# Side-chain requirements of a minibinder against an Imm26 family immunity protein

The starting design was a helical minibinder of 90 residues that lay with its third and fourth helices against its target, an Imm26 family immunity protein from *Tessaracoccus caeni*. All structures and binding effects described here were predicted by computation, and none was measured.

Target sequence: MGDWFAVPLWGDAGWAVGVVARGRGAVVVGYFFGPPRTEVPRLEDVAGYRPEDAVLSGAFGFLGFKGGSWRILGRLPDWDPVLWPMPRFFRDEPITGRVFESFYSEKSPRRFLGERRVSSEEAKGGASDGLMGAEYVEIKLAKLLGVESAGGASR

Starting binder sequence: MSEKEKRILELIAEQIALAIELAKKFNLDAEKAADIYVEHAAKGNINQGFENLAEFILENASEEDAKEIIKELRKIRRKILLVMLYGSEQ

Backbone model:
């Protein structure tokens, strides 16, 4: 909780940063930020980000750290979980078109607490209710940050 | 079914086959590895399926073997994600 890290962008397109807001161990919840950077950022480079600056948020797994190229940068001394809320999680029912907000425990961020039906408009910009894998994050961030290299342009 | 969806299903089948092959090669429970992946992947939760498979491998193989197995599994994983996010493997 409160660990900042660097994420390699797909297609050797640079680096982004993220922070763990909740959870420990194998599955955590957090926020990811631009801009894309040509070199691995240092911890001092992440000062000043806020949750509303994030381009992607949600639950993600440990594979980027253990089996991949994600790099832990460290924790800022002024980390405050009150300033870094749980993201709001949303899911669609494909057949009905209904949209739900899902609630999880802050202490156990994969412990489902319940859901409520919401409008599609209310769900805009929220986190998808699912686990993001490391490669998904690497590819999705590259797309969101506009650095979709030759891999996205080919026939 | 769309061409995109058809290709994703073909790649999921390839992912299952590779998981079985590597589990056998490294003396892991191949049926359990496949079941762990399929439990979520069959519902469309392919990210969760892969993470659960990787966790199973890390819990049941040496660190060195697990890195090699996961590295190989990621090759098909990336193809699936590229089709999902860009509509093509390239």
């Amino acid at each position: 909780m409160g660990d900042w890290f660097a994420v390699p962008l797909w297609g050797d397109a640079g680096w982004a940063v993220g922070v763990v807001a909740r959870g420990r161990g194998a599955v955590v919840v957090g926020y990811f930020f631009g801009p894309p950077r040509t070199e691995v950022p240092r911890l001092e480079d992440v000062a000043g980000y806020r949750p509303e600056d994030a381009v992607l948020s949600g639950a993600f797994g440990f594979l980027g750290f253990k089996g991949g190229s994600w790099r832990i940068l460290g924790r800022l001394p002024d980390w405050d979980p009150v300033l870094w809320p749980m993201p709001r999680f949303f899911r669609d029912e494909p057949i009905t078109g209904r949209v739900f907000e899902s609630f999880y425990s802050e202490k156990s961020p994969r412990r489902f607490l319940g859901e409520r039906r919401v409008s599609s408009e209310e769900a805009k910009g929220g986190a998808s209710d699912g686990l993001m894998g490391a490669e998904y994050v690497e590819i999705k961030l590259a797309k969101l940050l506009g650095v979709e290299s030759a891999g996205g342009a080919s026939r | 079914m769309s061409e995109k969806e058809k290709r994703i299903l073909e790649l999921i089948a390839e992912q299952i086959a590779l998981a079985i092959e590597l589990a056998k090669k490294f003396n892991l429970d191949a049926e359990k590895a496949a079941d762990i992946y399929v439990e979520h992947a069959a519902k469309g939760n392919i990210n969760q399926g892969f993470e659960n498979l990787a966790e199973f491998i890390l819990e049941n193989a040496s660190e060195e073997d697990a890195k090699e197995i996961i590295k190989e599994l990621r090759k098909i994983r990336r193809k699936i994600l590229l089709v999902m996010l860009y509509g093509s493997e390239q």

Helix 3 of the binder rested mainly on target loops bearing Leu63, Lys66 and Leu131. Helix 4 followed the target helix that presents Glu135, Tyr136, Ile139, Lys140 and Lys143, with binder Arg74 forming a salt bridge to target Glu135. Each variant was made by editing the running best, the most favorably predicted binder up to that point.

## The contact faces of helices 3 and 4

The first variant changed glutamate 55 to leucine and leucine 81 to asparagine. Binder Glu55 had no persistent contact, whereas Leu81 lay against target Glu135, Tyr136 and Ile139. Carrying both edits, the binder was predicted to be impaired relative to the starting design. It could not be placed reliably on the target, and the effects of the two edits could not be separated.

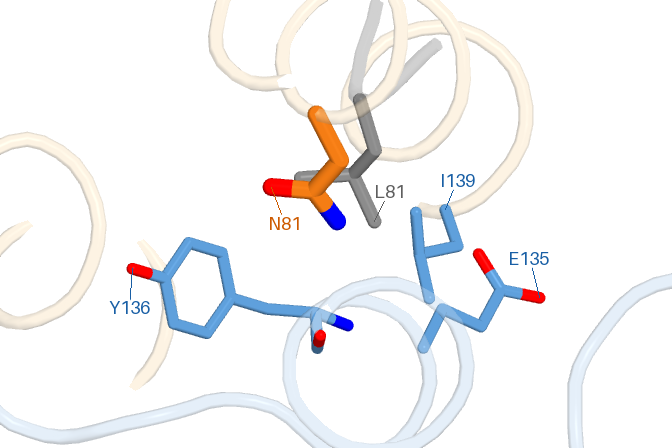
Leucine 81 to asparagine, with the old side chain in gray, the new in orange, and target Glu135, Tyr136 and Ile139 in blue. Dashes in these pictures mark polar contacts in a single prediction; the text follows the consensus of the predictions, so the two can differ.

Glutamate 51 to methionine replaced a helix 3 residue that touched target Leu63 and Leu131. Predicted affinity turned out lower, and no dependable binding arrangement emerged. Although methionine might seem suited to neighboring leucines, the site may have favored the carboxylate.

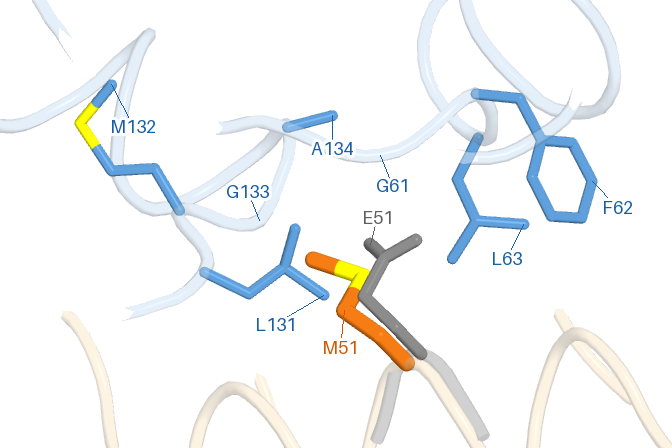
Glutamate 51 to methionine, overlaid on the earlier design's pose, near target Phe62, Leu63 and Leu131.

Tyrosine 86 to valine altered a helix 4 residue that met target Ile139, Lys143, Glu148 and Gly152. In the model, the edit seemed unfavorable to binding, and the binder's position became uncertain. A short, branched side chain probably could not span the surface covered by the ring.

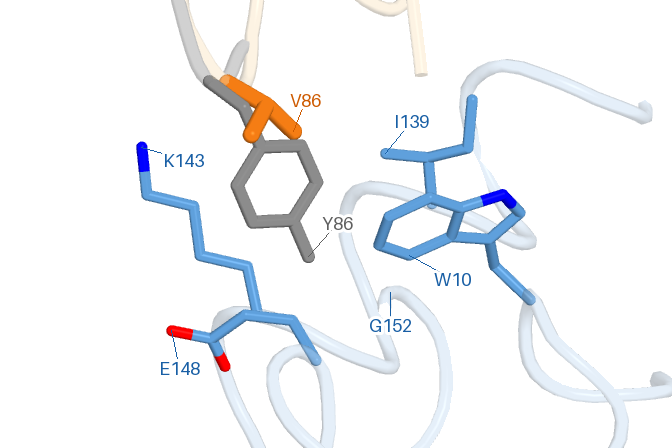
Tyrosine 86 to valine, beside target Ile139, Lys143 and Glu148.

Glutamate 51 to asparagine was then paired with leucine 81 to asparagine. The former residue had touched target Leu63 and Leu131, the latter target Glu135, Tyr136 and Ile139. The computed interface was likely worse than that of the running best. No reliable complex was obtained, and either edit could have been responsible.

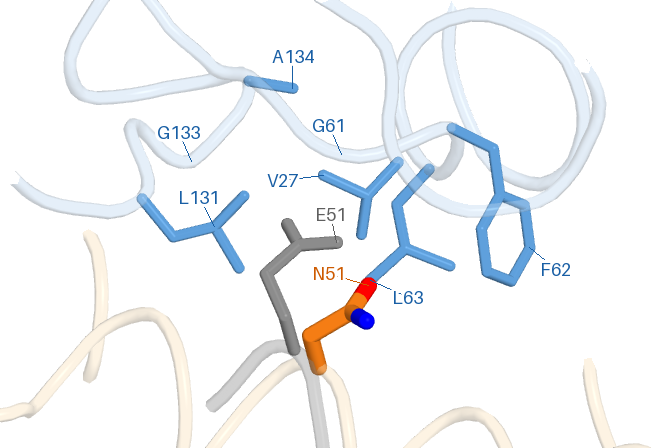
Glutamate 51 to asparagine, near target Phe62, Leu63 and Leu131.

Tyrosine 86 to asparagine revisited the ring lying against target Ile139, Lys143, Glu148 and Gly152. The resulting binder was predicted to be looser than the running best and had no well-defined placement. Since neither a small polar nor a small nonpolar residue had substituted for tyrosine, its size or aromatic surface probably mattered.

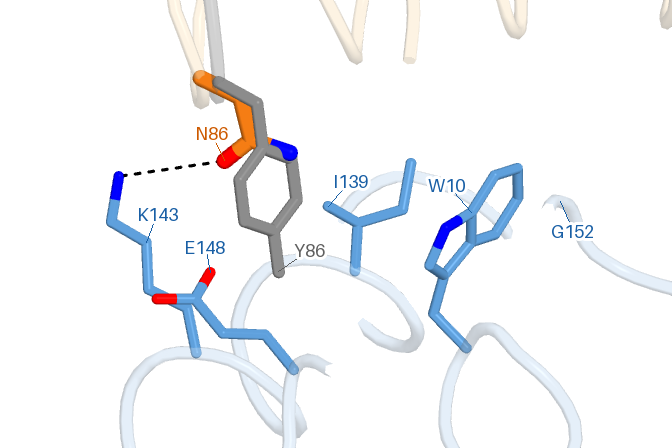
Tyrosine 86 to asparagine, beside target Ile139, Lys143 and Glu148.

## Outlying positions and the center of the interface

Leucine 9 to alanine, in helix 1, was combined with glutamate 68 to lysine, in helix 4. Neither original residue had lasting contact with the target. With these edits, the binder was improved in predicted binding over the starting design. The new residues made no lasting contact either, so the contacts did not explain the gain, and neither edit could be credited alone. Both were carried forward.

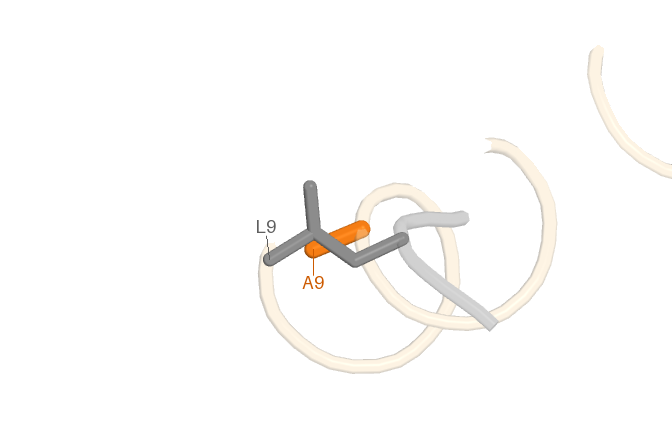
Leucine 9 to alanine, with no target residue near enough to be drawn.

Leucine 81 to asparagine was next made alone, at the position facing target Glu135, Tyr136 and Ile139. Computed affinity came out far lower, and the binder found no convincing place on the target. A polar amide was presumably a poor substitute for leucine against the tyrosine ring and isoleucine.

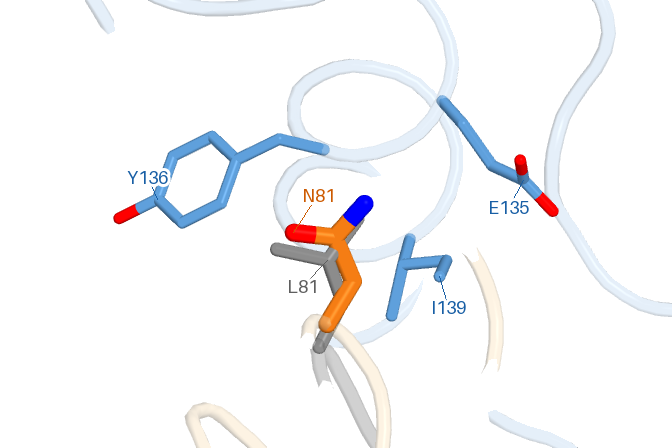
Leucine 81 to asparagine, facing target Glu135, Tyr136 and Ile139.

Leucine 85 to phenylalanine came with glutamate 89 to glycine. Binder Leu85 had rested on target Tyr136, Ile139 and Lys140 and made a backbone hydrogen bond to Lys143, while binder Glu89, in a loop, had no regular partner. The pair appeared unfavorable to modelled binding. Phe85 kept the same neighbors but lost the hydrogen bond. The salt bridge from binder Arg77 to target Glu135 gave way to one from binder Arg78, and binder Tyr86 gained a hydrogen bond to target Glu148. Binder Leu82 and Met84 parted from target Ile139 and Tyr136, respectively. The larger ring may have shifted helix 4, although the glycine could also have contributed.

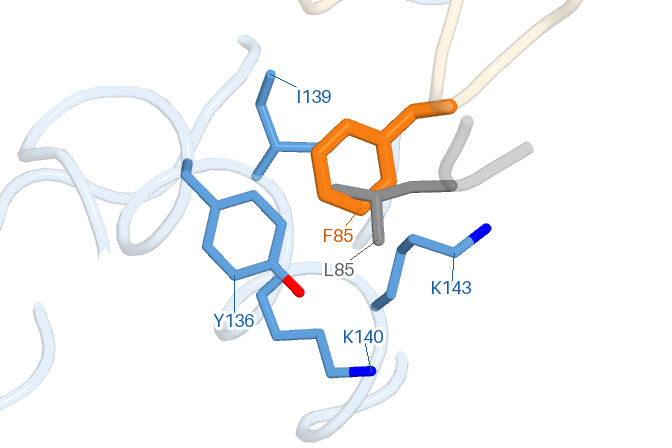
Leucine 85 to phenylalanine, among target Tyr136, Ile139, Lys140 and Lys143.

Glutamate 51 to asparagine, now on its own, replaced the acidic residue beside target Leu63 and Leu131. The predicted interface was far worse than that of the running best, with no trustworthy geometry. As asparagine is polar but neutral, polarity alone appeared insufficient here.

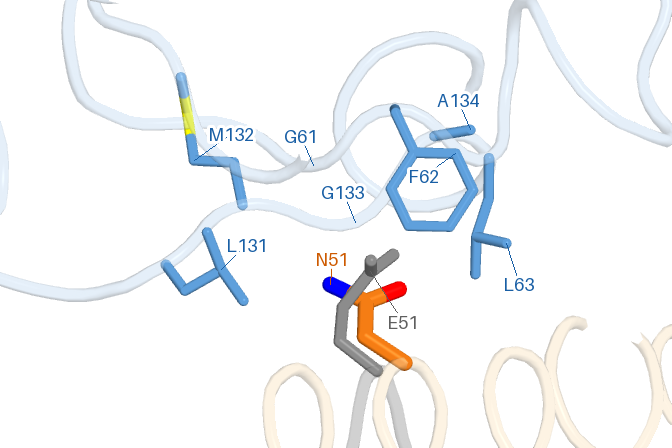
Glutamate 51 to asparagine, near target Gly61, Phe62, Leu63 and Leu131.

## The target's Phe62 loop and Tyr136 helix

Leucine 58 to tyrosine changed a helix 3 residue that leaned on target Lys66. The result was predicted to be a tighter binder than the running best. Tyr58 retained that contact and also reached target Phe62, suggesting that its ring could engage both the lysine's aliphatic chain and an aromatic neighbor. The edit was kept.

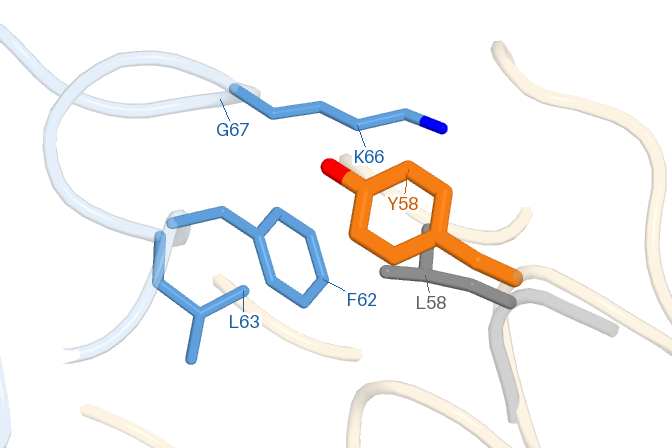
Leucine 58 to tyrosine, beside target Phe62 and Lys66.

Glutamate 51 to asparagine was repeated in this background, where Glu51 touched target Phe62, Leu63 and Leu131 and hydrogen-bonded to the Phe62 backbone. Carrying the edit, the binder was impaired in predicted binding. Asn51 retained only target Leu131, consistent with a neutral amide holding the Phe62 loop less well than a carboxylate.

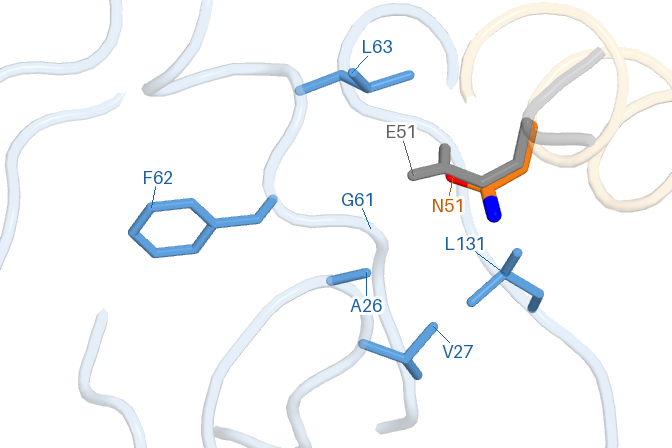
Glutamate 51 to asparagine, shown with target Phe62, Leu63 and Leu131.

Leucine 81 to asparagine was also repeated, with the leucine still seated on target Glu135, Tyr136 and Ile139. Modelled affinity proved much lower. Asn81 touched only target Tyr136, which binder Asn47 no longer reached, while binder Arg77 and Arg78 settled against target Glu135. These additions apparently could not replace the nonpolar cover over target Ile139.

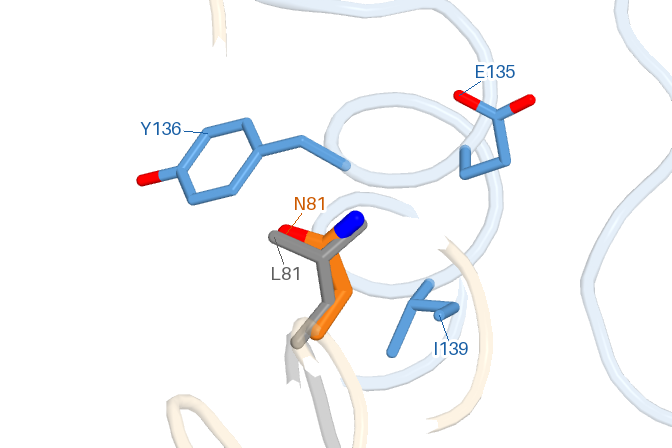
Leucine 81 to asparagine, shown with target Glu135, Tyr136 and Ile139.

Phenylalanine 50 to valine altered a helix 3 residue in contact with target Leu63. Placed in the running best, the edit seemed strongly unfavorable to predicted binding, and the complex could not be modelled with confidence. Valine's shorter reach and lower helix propensity may both have counted against it.

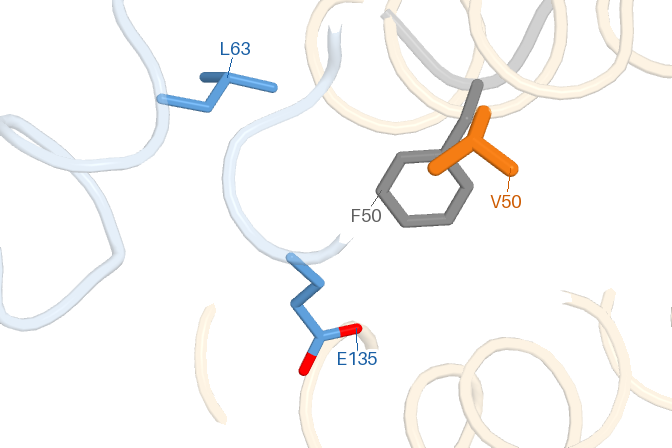
Phenylalanine 50 to valine, near target Leu63 and Glu135.

Leucine 81 to methionine was combined with leucine 82 to phenylalanine. The first leucine had contacted target Glu135, Tyr136 and Ile139, and the second target Trp10 and Ile139. The interface was computed to be much worse than that of the running best. Met81 lost target Ile139, whereas Phe82 kept its partners and added target Gly152 and Ala153. Binder Lys79 also reached that alanine, and binder Arg77 and Arg78 met target Glu135. On helix 3, however, Asn47 and Tyr58 lost target Tyr136 and Phe62, respectively. The new side chains may have tilted the binder, though neither edit was tested alone.

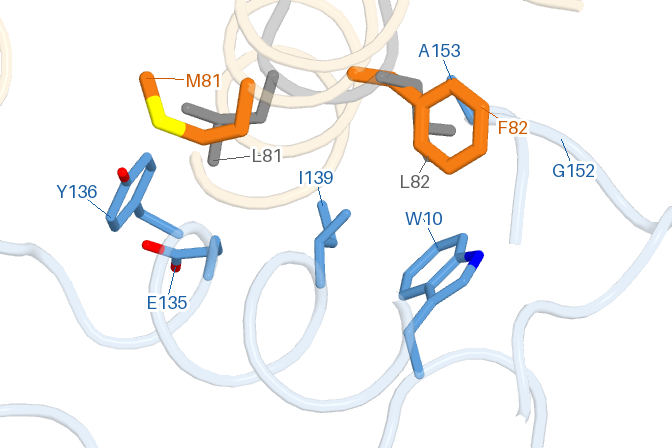
Leucine 81 to methionine and leucine 82 to phenylalanine, near target Trp10, Tyr136, Ile139 and Ala153.

## Helix 3 across the target loops

Asparagine 27 to glycine, in a binder loop, accompanied glutamate 55 to leucine. Neither original residue had engaged the target consistently. This variant was expected to bind more tightly than the running best. Leu55 now lay against target Phe62, while Gly27 made no stable contact. Added nonpolar packing was a plausible cause, but glycine might also have eased the loop. Both edits were carried forward, and the result suggested that the very first variant had suffered from its Asn81 rather than its Leu55.

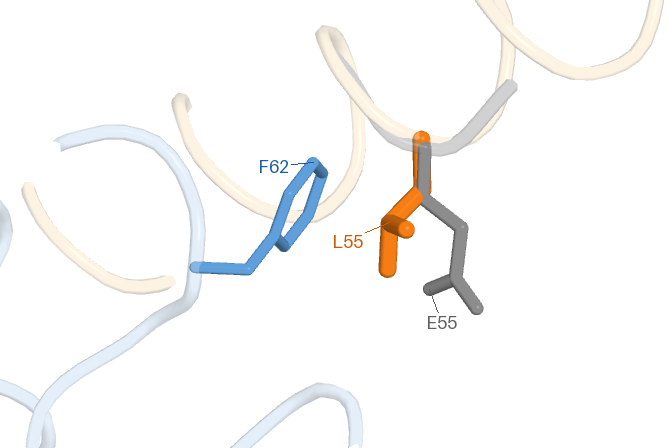
Glutamate 55 to leucine, beside target Phe62.

Alanine 34 to glycine was paired with asparagine 47 to glutamine. Binder Ala34, in helix 2, had no sustained contact, while Asn47 hydrogen-bonded to the backbone of target Leu131 and touched Tyr136. With both edits, modelled binding was impaired. Gln47 bonded instead to the backbone of target Gly133 and lay against Leu131, Met132 and Tyr136, and binder Glu51 lost its hold on target Gly61 and Phe62. The longer amide may have displaced helix 3, or glycine may have destabilized helix 2.

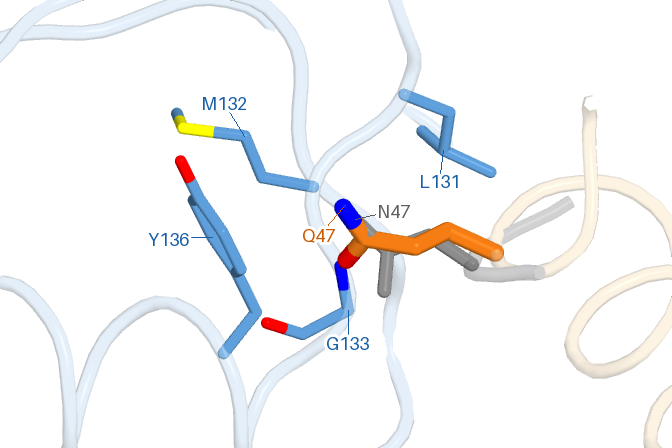
Asparagine 47 to glutamine, near target Leu131, Met132, Gly133 and Tyr136.

Glutamate 51 to aspartate shortened a residue that touched target Gly61, Phe62, Leu63 and Leu131 and hydrogen-bonded to the Phe62 backbone. Predicted affinity turned out higher, and the edit was kept. Asp51 retained only target Leu63 and Leu131 and lay near the like charge of target Glu135, so its own contacts did not explain the gain. Binder Asn47 newly reached target Gly133, however, and a shorter side chain that preserved the carboxylate may have let helix 3 sit more closely.

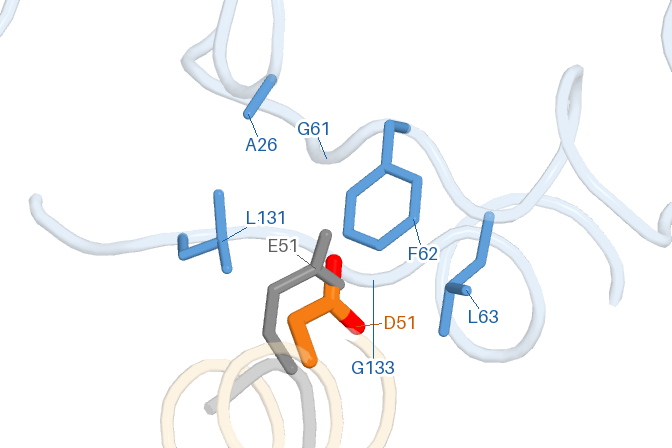
Glutamate 51 to aspartate, near target Gly61, Phe62, Leu63 and Leu131.

## The interface as a whole

The best design overall carried leucine 9 to alanine, asparagine 27 to glycine, glutamate 51 to aspartate, glutamate 55 to leucine, leucine 58 to tyrosine and glutamate 68 to lysine. It was predicted to bind far better than the starting design, with a confidently modelled interface.

Final binder sequence: MSEKEKRIAELIAEQIALAIELAKKFGLDAEKAADIYVEHAAKGNINQGFDNLALFIYENASEEDAKKIIKELRKIRRKILLVMLYGSEQ

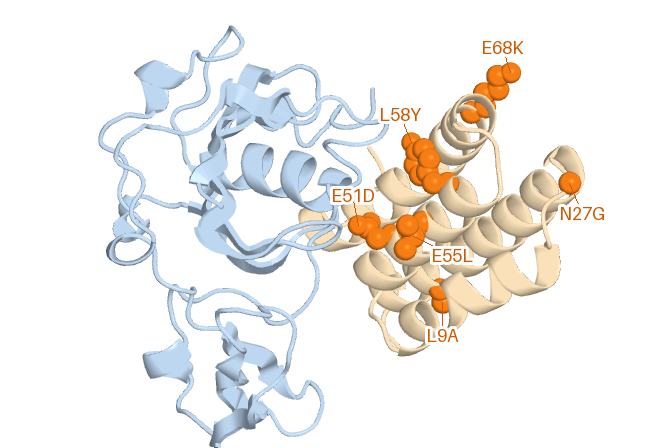
The final complex, with the target in pale blue, the binder in pale orange, and side chains that differ from the start as orange spheres.

On binder helix 4, the predictions favored leucines at 81, 82 and 85 over the nonpolar surface of target Trp10, Tyr136 and Ile139, followed by a large aromatic residue, Tyr86. Among the leucines, the evidence was firmest at 81, since the others were edited only in pairs. Binder Arg74 and Arg77 supplied salt bridges to target Glu135 but were never varied.

On binder helix 3, the predictions favored Asn47 against the backbone of target Leu131, a phenylalanine at 50 against target Leu63, and an acidic residue at 51, preferably aspartate. They also favored covering target Phe62 with binder Tyr58 and probably Leu55. The choices to avoid, by the same predictions, were asparagine at 81, neutral residues at 51 and small replacements for the rings at 50 and 86. Less certainly, they also disfavored longer or bulkier side chains at 47, 81, 82 and 85.